# Designing an antibody Fv against the molybdopterin synthase sulfur carrier subunit

The target is the molybdopterin synthase sulfur carrier subunit from Pseudomonadota: MVKVVLSSGSVGQSLAGGQTEFEVEATTFRRLVLELERRFPGLGRQVEESMAVAIDGEIFQDAYAAELRPDSEVVLIPKIGGG

The starting Fv, numbered sequentially along each chain: VH: QVQLVQSGAEVKKPGASVKVSCKASGYPITLLSIHWVRQAPGQGLEWMGRIIVRYDITKYAPRLQDRVTMTRDTSTSTVYMELSSLRSEDTAVYYCARSLDRFTPDLDYWGQGTTVTVSS VL: DVVMTQSPLSLPVTLGQPASISCKSSQSLVSQQGKTRLNWFQQRPGQSPRRLIYEGSNRDSGVPDRFSGSGSGTDFTLKISRVEAEDVGVYYCMQSRRTSPTFGQGTRLEIK

Every structure and effect described here comes from computational prediction rather than measurement.

## The edges of CDR-H2 and CDR-H3

Q: With the starting design as the reference, what is the effect of isoleucine in place of both heavy Thr58 and heavy Leu107?

A: The pair is computed to be favorable, and this mutant becomes the reference. Heavy position 58 only grazes target Glu21 before and after, and heavy position 107 has no lasting target contact. Light Thr99 gains packing against target Glu73, but neither change can be credited alone.

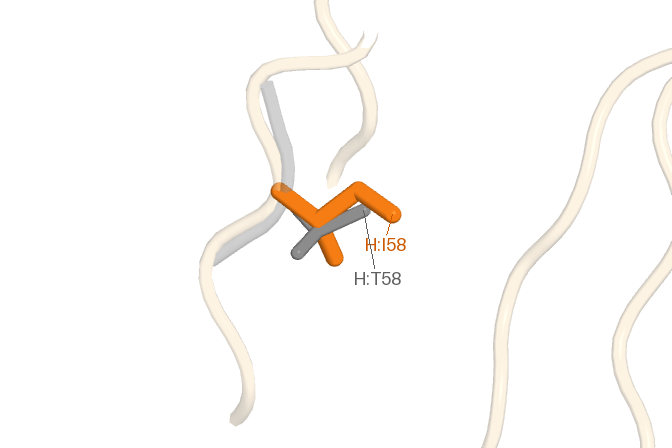
Isoleucine (orange) in place of heavy Thr58 (gray), with no target residue (blue in other close-ups) near enough to draw. Dashes in these pictures mark polar contacts in a single prediction; the discussion ignores those that don't recur across predictions.

Q: What about phenylalanine in place of heavy Leu100?

A: It is predicted to be harmless but no help, so the reference stays. Neither side chain at this CDR-H3 position settles against the target.

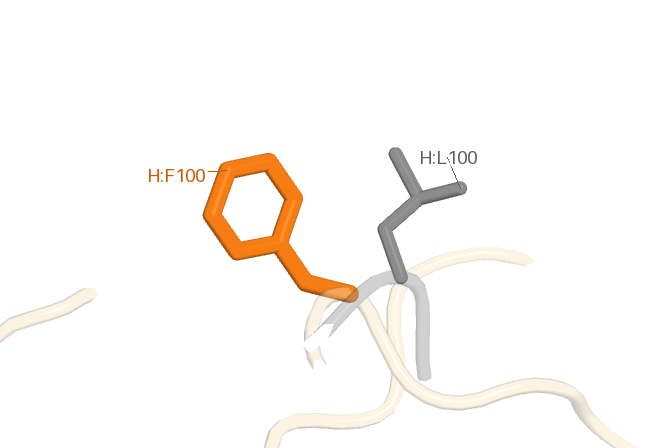
Phenylalanine in place of heavy Leu100, with no target residue near enough to draw.

## The light-chain loops

Q: How does a mutant fare with isoleucine in place of heavy Leu32 and tyrosine in place of light Gln32?

A: It is computed to be neutral and is not kept. Heavy position 32 stays off the target. In CDR-L1, light Gln32 lies against target Phe60 and Glu67 and hydrogen-bonds to the Glu67 backbone. Tyrosine preserves these contacts and also reaches target Ile55 and Glu58. Losses elsewhere, including the hydrogen bonds from heavy Thr104 to target Gly57, may offset that gain.

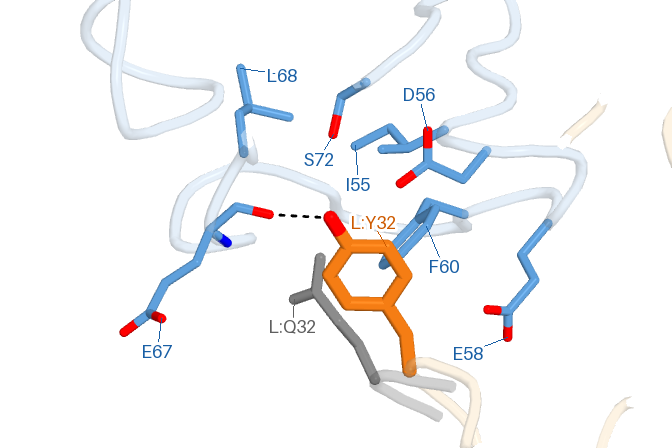
Tyrosine in place of light Gln32, with target residues including Ile55, Glu58, Phe60 and Glu67.

Q: What follows from asparagine in place of light Gln33 and glycine in place of light Thr99?

A: The pair is predicted to be very harmful. In the reference, light Gln33 rests on target Glu58 and Phe60 and hydrogen-bonds to Glu58 and the Ile59 backbone. Light Thr99, in CDR-L3, sits against target Asp56 and Glu73 and hydrogen-bonds to the latter. Glycine has no side chain to do that work, a plausible cause, but the mutant cannot be placed reliably on the target, so its contacts are unknown.

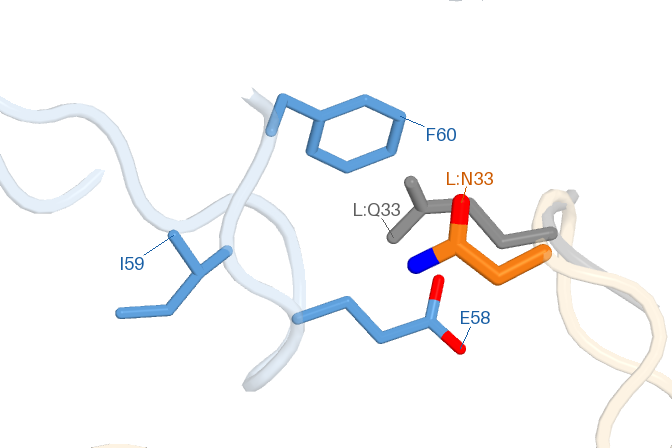
Asparagine in place of light Gln33, with target Glu58, Ile59 and Phe60.

Q: And aspartate in place of light Gln33, with glutamine in place of light Lys35?

A: This mutant is computed to be strongly unfavorable, and its binding geometry is too uncertain to read. The changes put a negative charge beside target Glu58 and remove a lysine that brushes it. Repulsion is a reasonable inference, though the two effects cannot be separated.

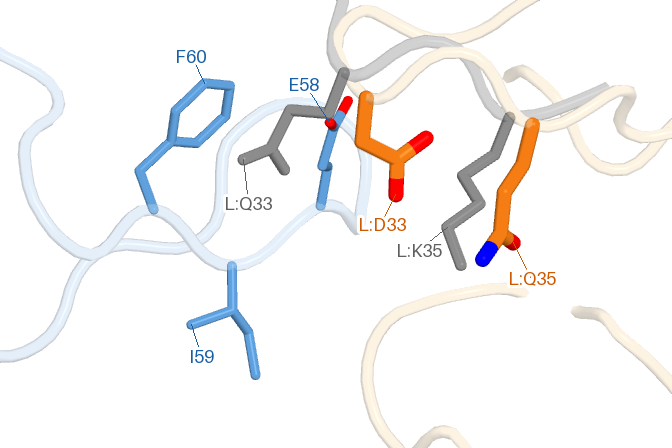
Aspartate in place of light Gln33 and glutamine in place of light Lys35, with target Glu58, Ile59 and Phe60.

Q: What if tyrosine in place of light Gln32 comes with asparagine in place of light Arg97?

A: The combination is predicted to be harmful. Light Arg97 forms a salt bridge with target Asp56, which asparagine scarcely reaches, and light Arg98 loses its own bridge to that aspartate. The tyrosine contacts the target broadly, now hydrogen-bonding to its Asp56 and Ser72. Since an earlier mutant tolerates this tyrosine, the lost positive charge is the likelier cause.

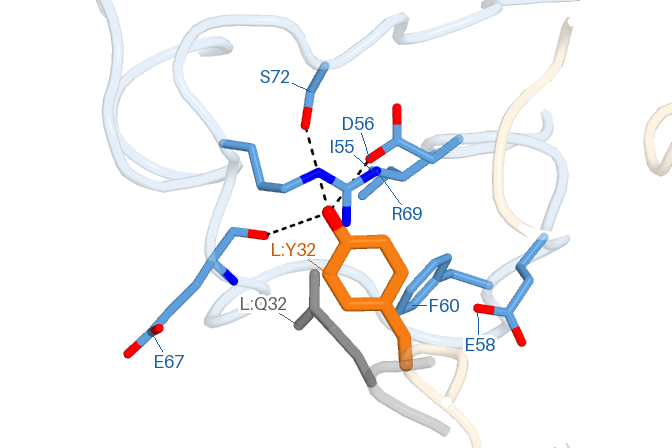
Tyrosine in place of light Gln32, with target residues including Asp56, Glu58, Phe60 and Ser72.

## The rim of the binding site

Q: What does leucine in place of heavy Arg54 do?

A: The change is computed to be neutral, leaving the reference as it is. This CDR-H2 arginine only skims target Gly83, and leucine makes no lasting contact, so little seems to be at stake.

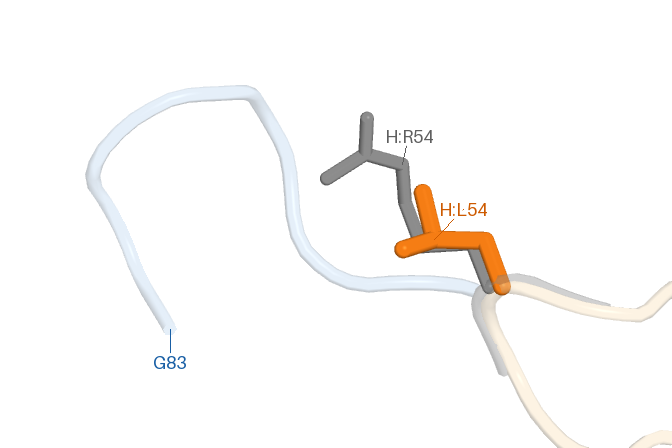
Leucine in place of heavy Arg54, with target Gly83.

Q: What about lysine in place of heavy Arg54?

A: This too is predicted to be harmless, without benefit, and is not adopted. Lysine retains the charge and trades a glancing contact with target Gly83 for one with Gly82.

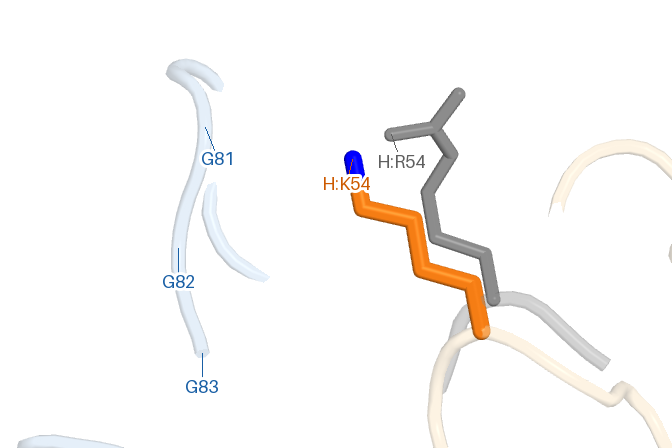
Lysine in place of heavy Arg54, with target Gly81, Gly82 and Gly83.

Q: How does alanine in place of heavy Pro28 fare?

A: Its effect is computed to be negligible, and proline stays. Neither residue engages the target from this part of CDR-H1.

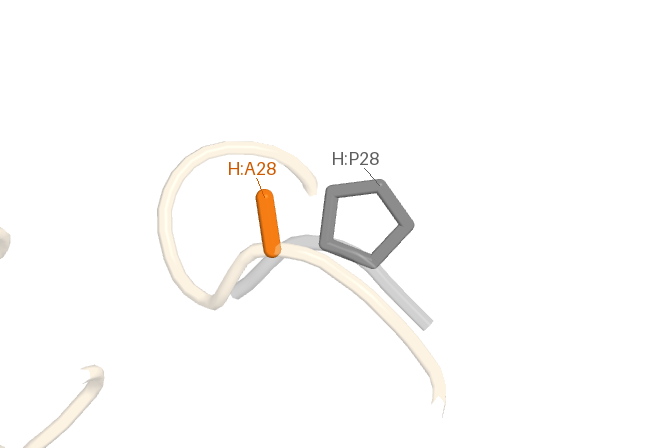
Alanine in place of heavy Pro28, with no target residue near enough to draw.

Q: What happens with lysine in place of heavy Arg54 plus threonine in place of heavy Ser99?

A: Together they are predicted to be helpful, and both enter the reference. Neither new residue holds a target contact, and heavy Lys59 loses its salt bridge to target Glu73, so the contacts do not explain the gain. Because the lysine alone is neutral, the threonine or the pairing is probably responsible.

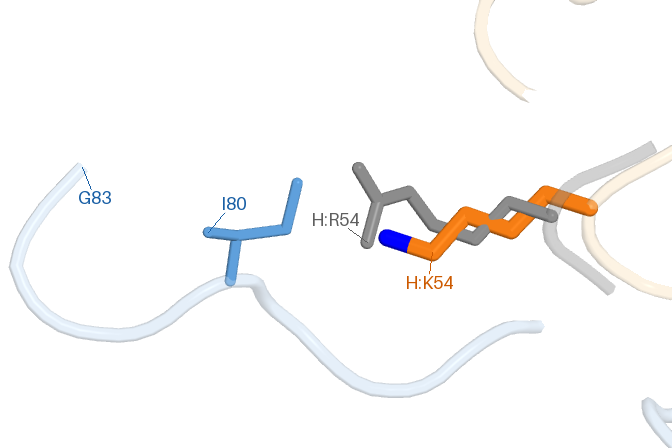
Lysine in place of heavy Arg54, with target Ile80 and Gly83.

Q: What is the effect of glutamine in place of heavy Arg102?

A: It is computed to be favorable and is carried into the reference. Neither side chain has a persistent target contact. Nearby, heavy Thr104 exchanges a hydrogen bond to target Gly57 for packing, while light Arg98 gains packing against target Asp71. The benefit may be indirect, perhaps through the way CDR-H3 sits.

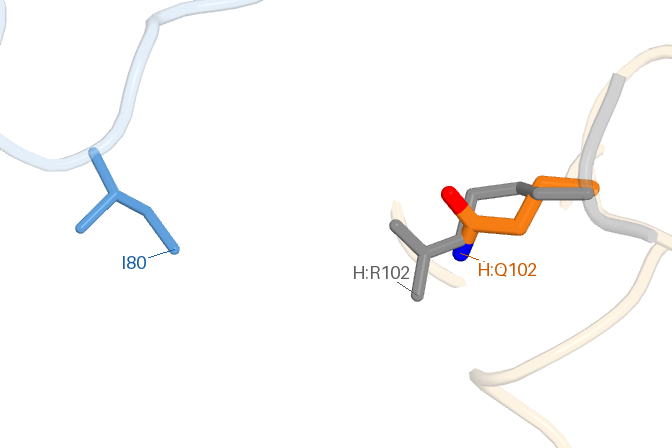
Glutamine in place of heavy Arg102, with target Ile80.

Q: What comes of leucine in place of heavy Ile29 and threonine in place of light Ser100?

A: The mutant is predicted to be harmful. Neither position engages the target before or after. The shifts just seen at heavy Thr104 and light Arg98 reverse, although heavy Phe103 gains contact with target Val75. Even conservative changes may therefore disturb the loops indirectly, but which one matters here is unresolved.

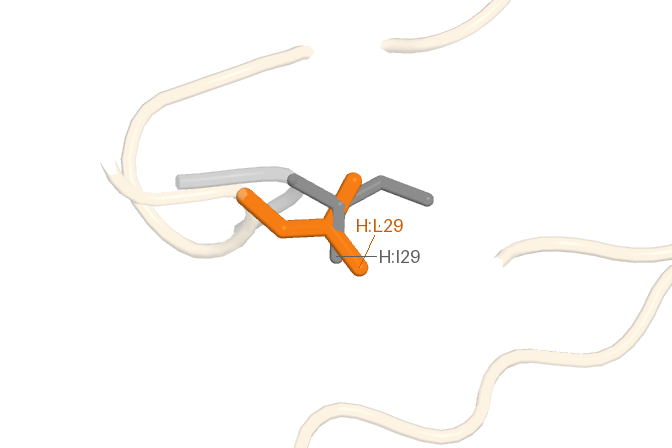
Leucine in place of heavy Ile29, with no target residue near enough to draw.

Q: And lysine in place of heavy Leu31?

A: The reference stands, as this change is computed to be neutral. Both residues stay clear of the target, and heavy Thr104 loses its packing against target Gly57 at no evident cost.

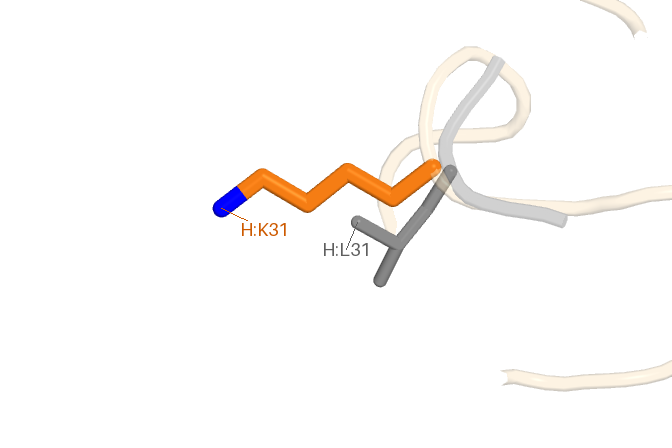
Lysine in place of heavy Leu31, with no target residue near enough to draw.

## The target's strands and acidic loops

Q: What results from tyrosine in place of heavy Arg50 and glutamate in place of light Arg98?

A: The pair is computed to be strongly unfavorable. Heavy Arg50 makes a salt bridge with target Glu73, which tyrosine hardly touches. Light Arg98 bridges to target Asp56 and Asp71 despite lying near target Arg69, whereas glutamate sets a like charge beside Asp71. Both changes remove a partner for acidic residues, so either or both could account for the drop.

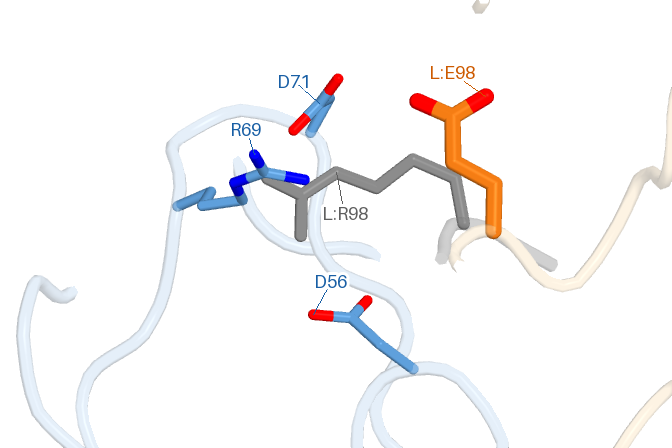
Glutamate in place of light Arg98, with target Asp56, Arg69 and Asp71.

Q: How does the design respond to arginine in place of heavy Tyr55 and leucine in place of heavy Phe103?

A: These changes are predicted to be very harmful. Arginine still lies against target Ser7 and Ile77, as tyrosine does. Leucine keeps phenylalanine's contacts with target Ala54, Ile59 and Ile77 but misses Gly57, and light Arg98 loses its hold on target Asp71. Aromatic rings may cover this largely hydrophobic patch better, though neither change is tested alone.

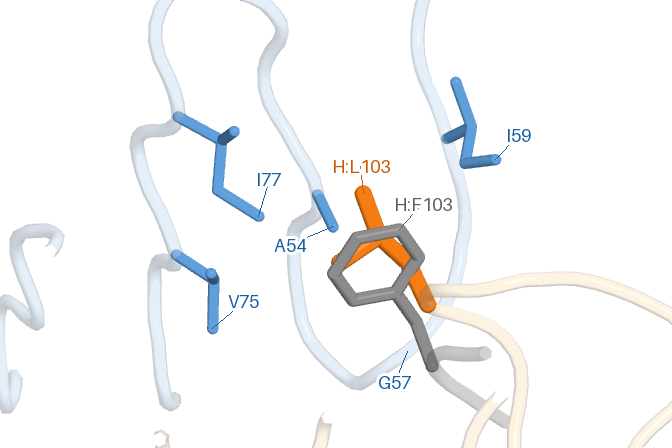
Leucine in place of heavy Phe103, with target Ala54, Gly57, Ile59, Val75 and Ile77.

Q: What does asparagine in place of light Gln33 do by itself?

A: It is predicted to be harmless but brings no gain, so glutamine stays. The shorter amide gives up target Phe60 and the Ile59 backbone, yet still rests on Glu58 and gains a hydrogen bond to it. This points to glycine at light position 99, alone or in combination, as the problem in the earlier pair, although the reference has since changed.

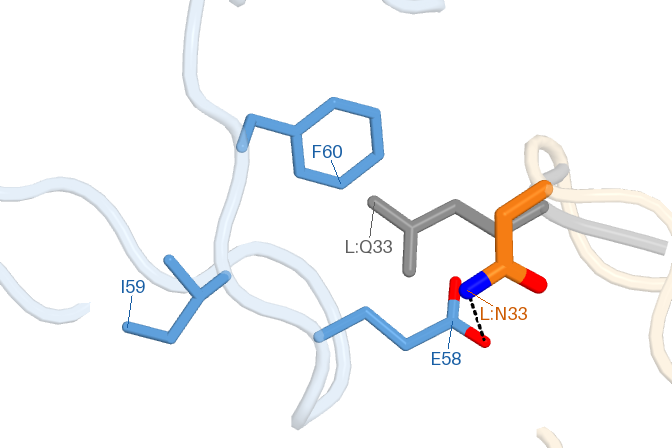
Asparagine in place of light Gln33, with target Glu58, Ile59 and Phe60.

Q: What about tyrosine in place of heavy Arg50 with phenylalanine in place of heavy Ile57?

A: This mutant is computed to be highly unfavorable. Isoleucine contacts target Val5, while phenylalanine also spreads over Leu6, Ser7, Val75 and Ile77. However, the binder shifts, the salt bridge to target Glu73 disappears, and tyrosine merely grazes target Val5. Both mutants lacking heavy Arg50 fare much worse, which suggests, without isolating it, that this salt bridge matters.

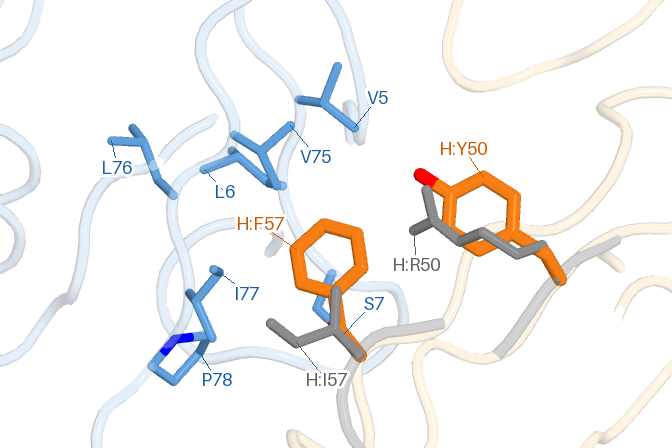
Phenylalanine in place of heavy Ile57 and tyrosine in place of heavy Arg50, with the old binder overlaid on the new pose and target residues including Val5, Ser7, Val75 and Ile77.

## The whole interface

The best design overall is the last reference: VH: QVQLVQSGAEVKKPGASVKVSCKASGYPITLLSIHWVRQAPGQGLEWMGRIIVKYDIIKYAPRLQDRVTMTRDTSTSTVYMELSSLRSEDTAVYYCARTLDQFTPDIDYWGQGTTVTVSS VL: DVVMTQSPLSLPVTLGQPASISCKSSQSLVSQQGKTRLNWFQQRPGQSPRRLIYEGSNRDSGVPDRFSGSGSGTDFTLKISRVEAEDVGVYYCMQSRRTSPTFGQGTRLEIK

It carries heavy Lys54, Ile58, Thr99, Gln102 and Ile107, with the light chain unchanged. Relative to the start it is computed to be strongly favorable, and its predicted interface is moderately confident. None of the new side chains makes a firm target contact, so the gains appear indirect.

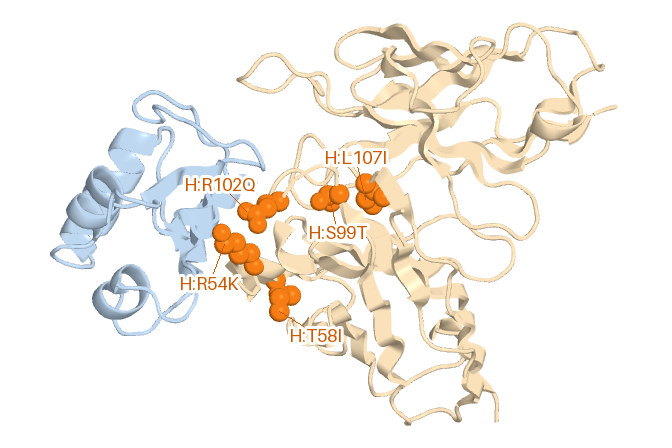
The final complex, with the target pale blue, the binder pale orange and side chains that differ from the start as orange spheres.

The predictions favor positive charge opposite the target's acidic residues: heavy Arg50 at target Glu73, light Arg37 at target Glu58, light Arg97 at target Asp56, and light Arg98 at target Asp56 and Asp71. They also favor keeping aromatic heavy Tyr55 and Phe103 around target Ile77, aliphatic heavy Ile57 on target Val5, and a small hydrogen-bonding side chain at light position 99. This reading rests on modelled contacts and paired changes. Light position 32 appears to accept glutamine or tyrosine, and light position 33 either neutral amide.

The predictions argue against acidic side chains near target Glu58 or Asp71, glycine at light position 99, and trading a salt-bridging arginine for extra packing. They favor preserving the charged and aromatic contacts while exploring the heavy-chain positions around them.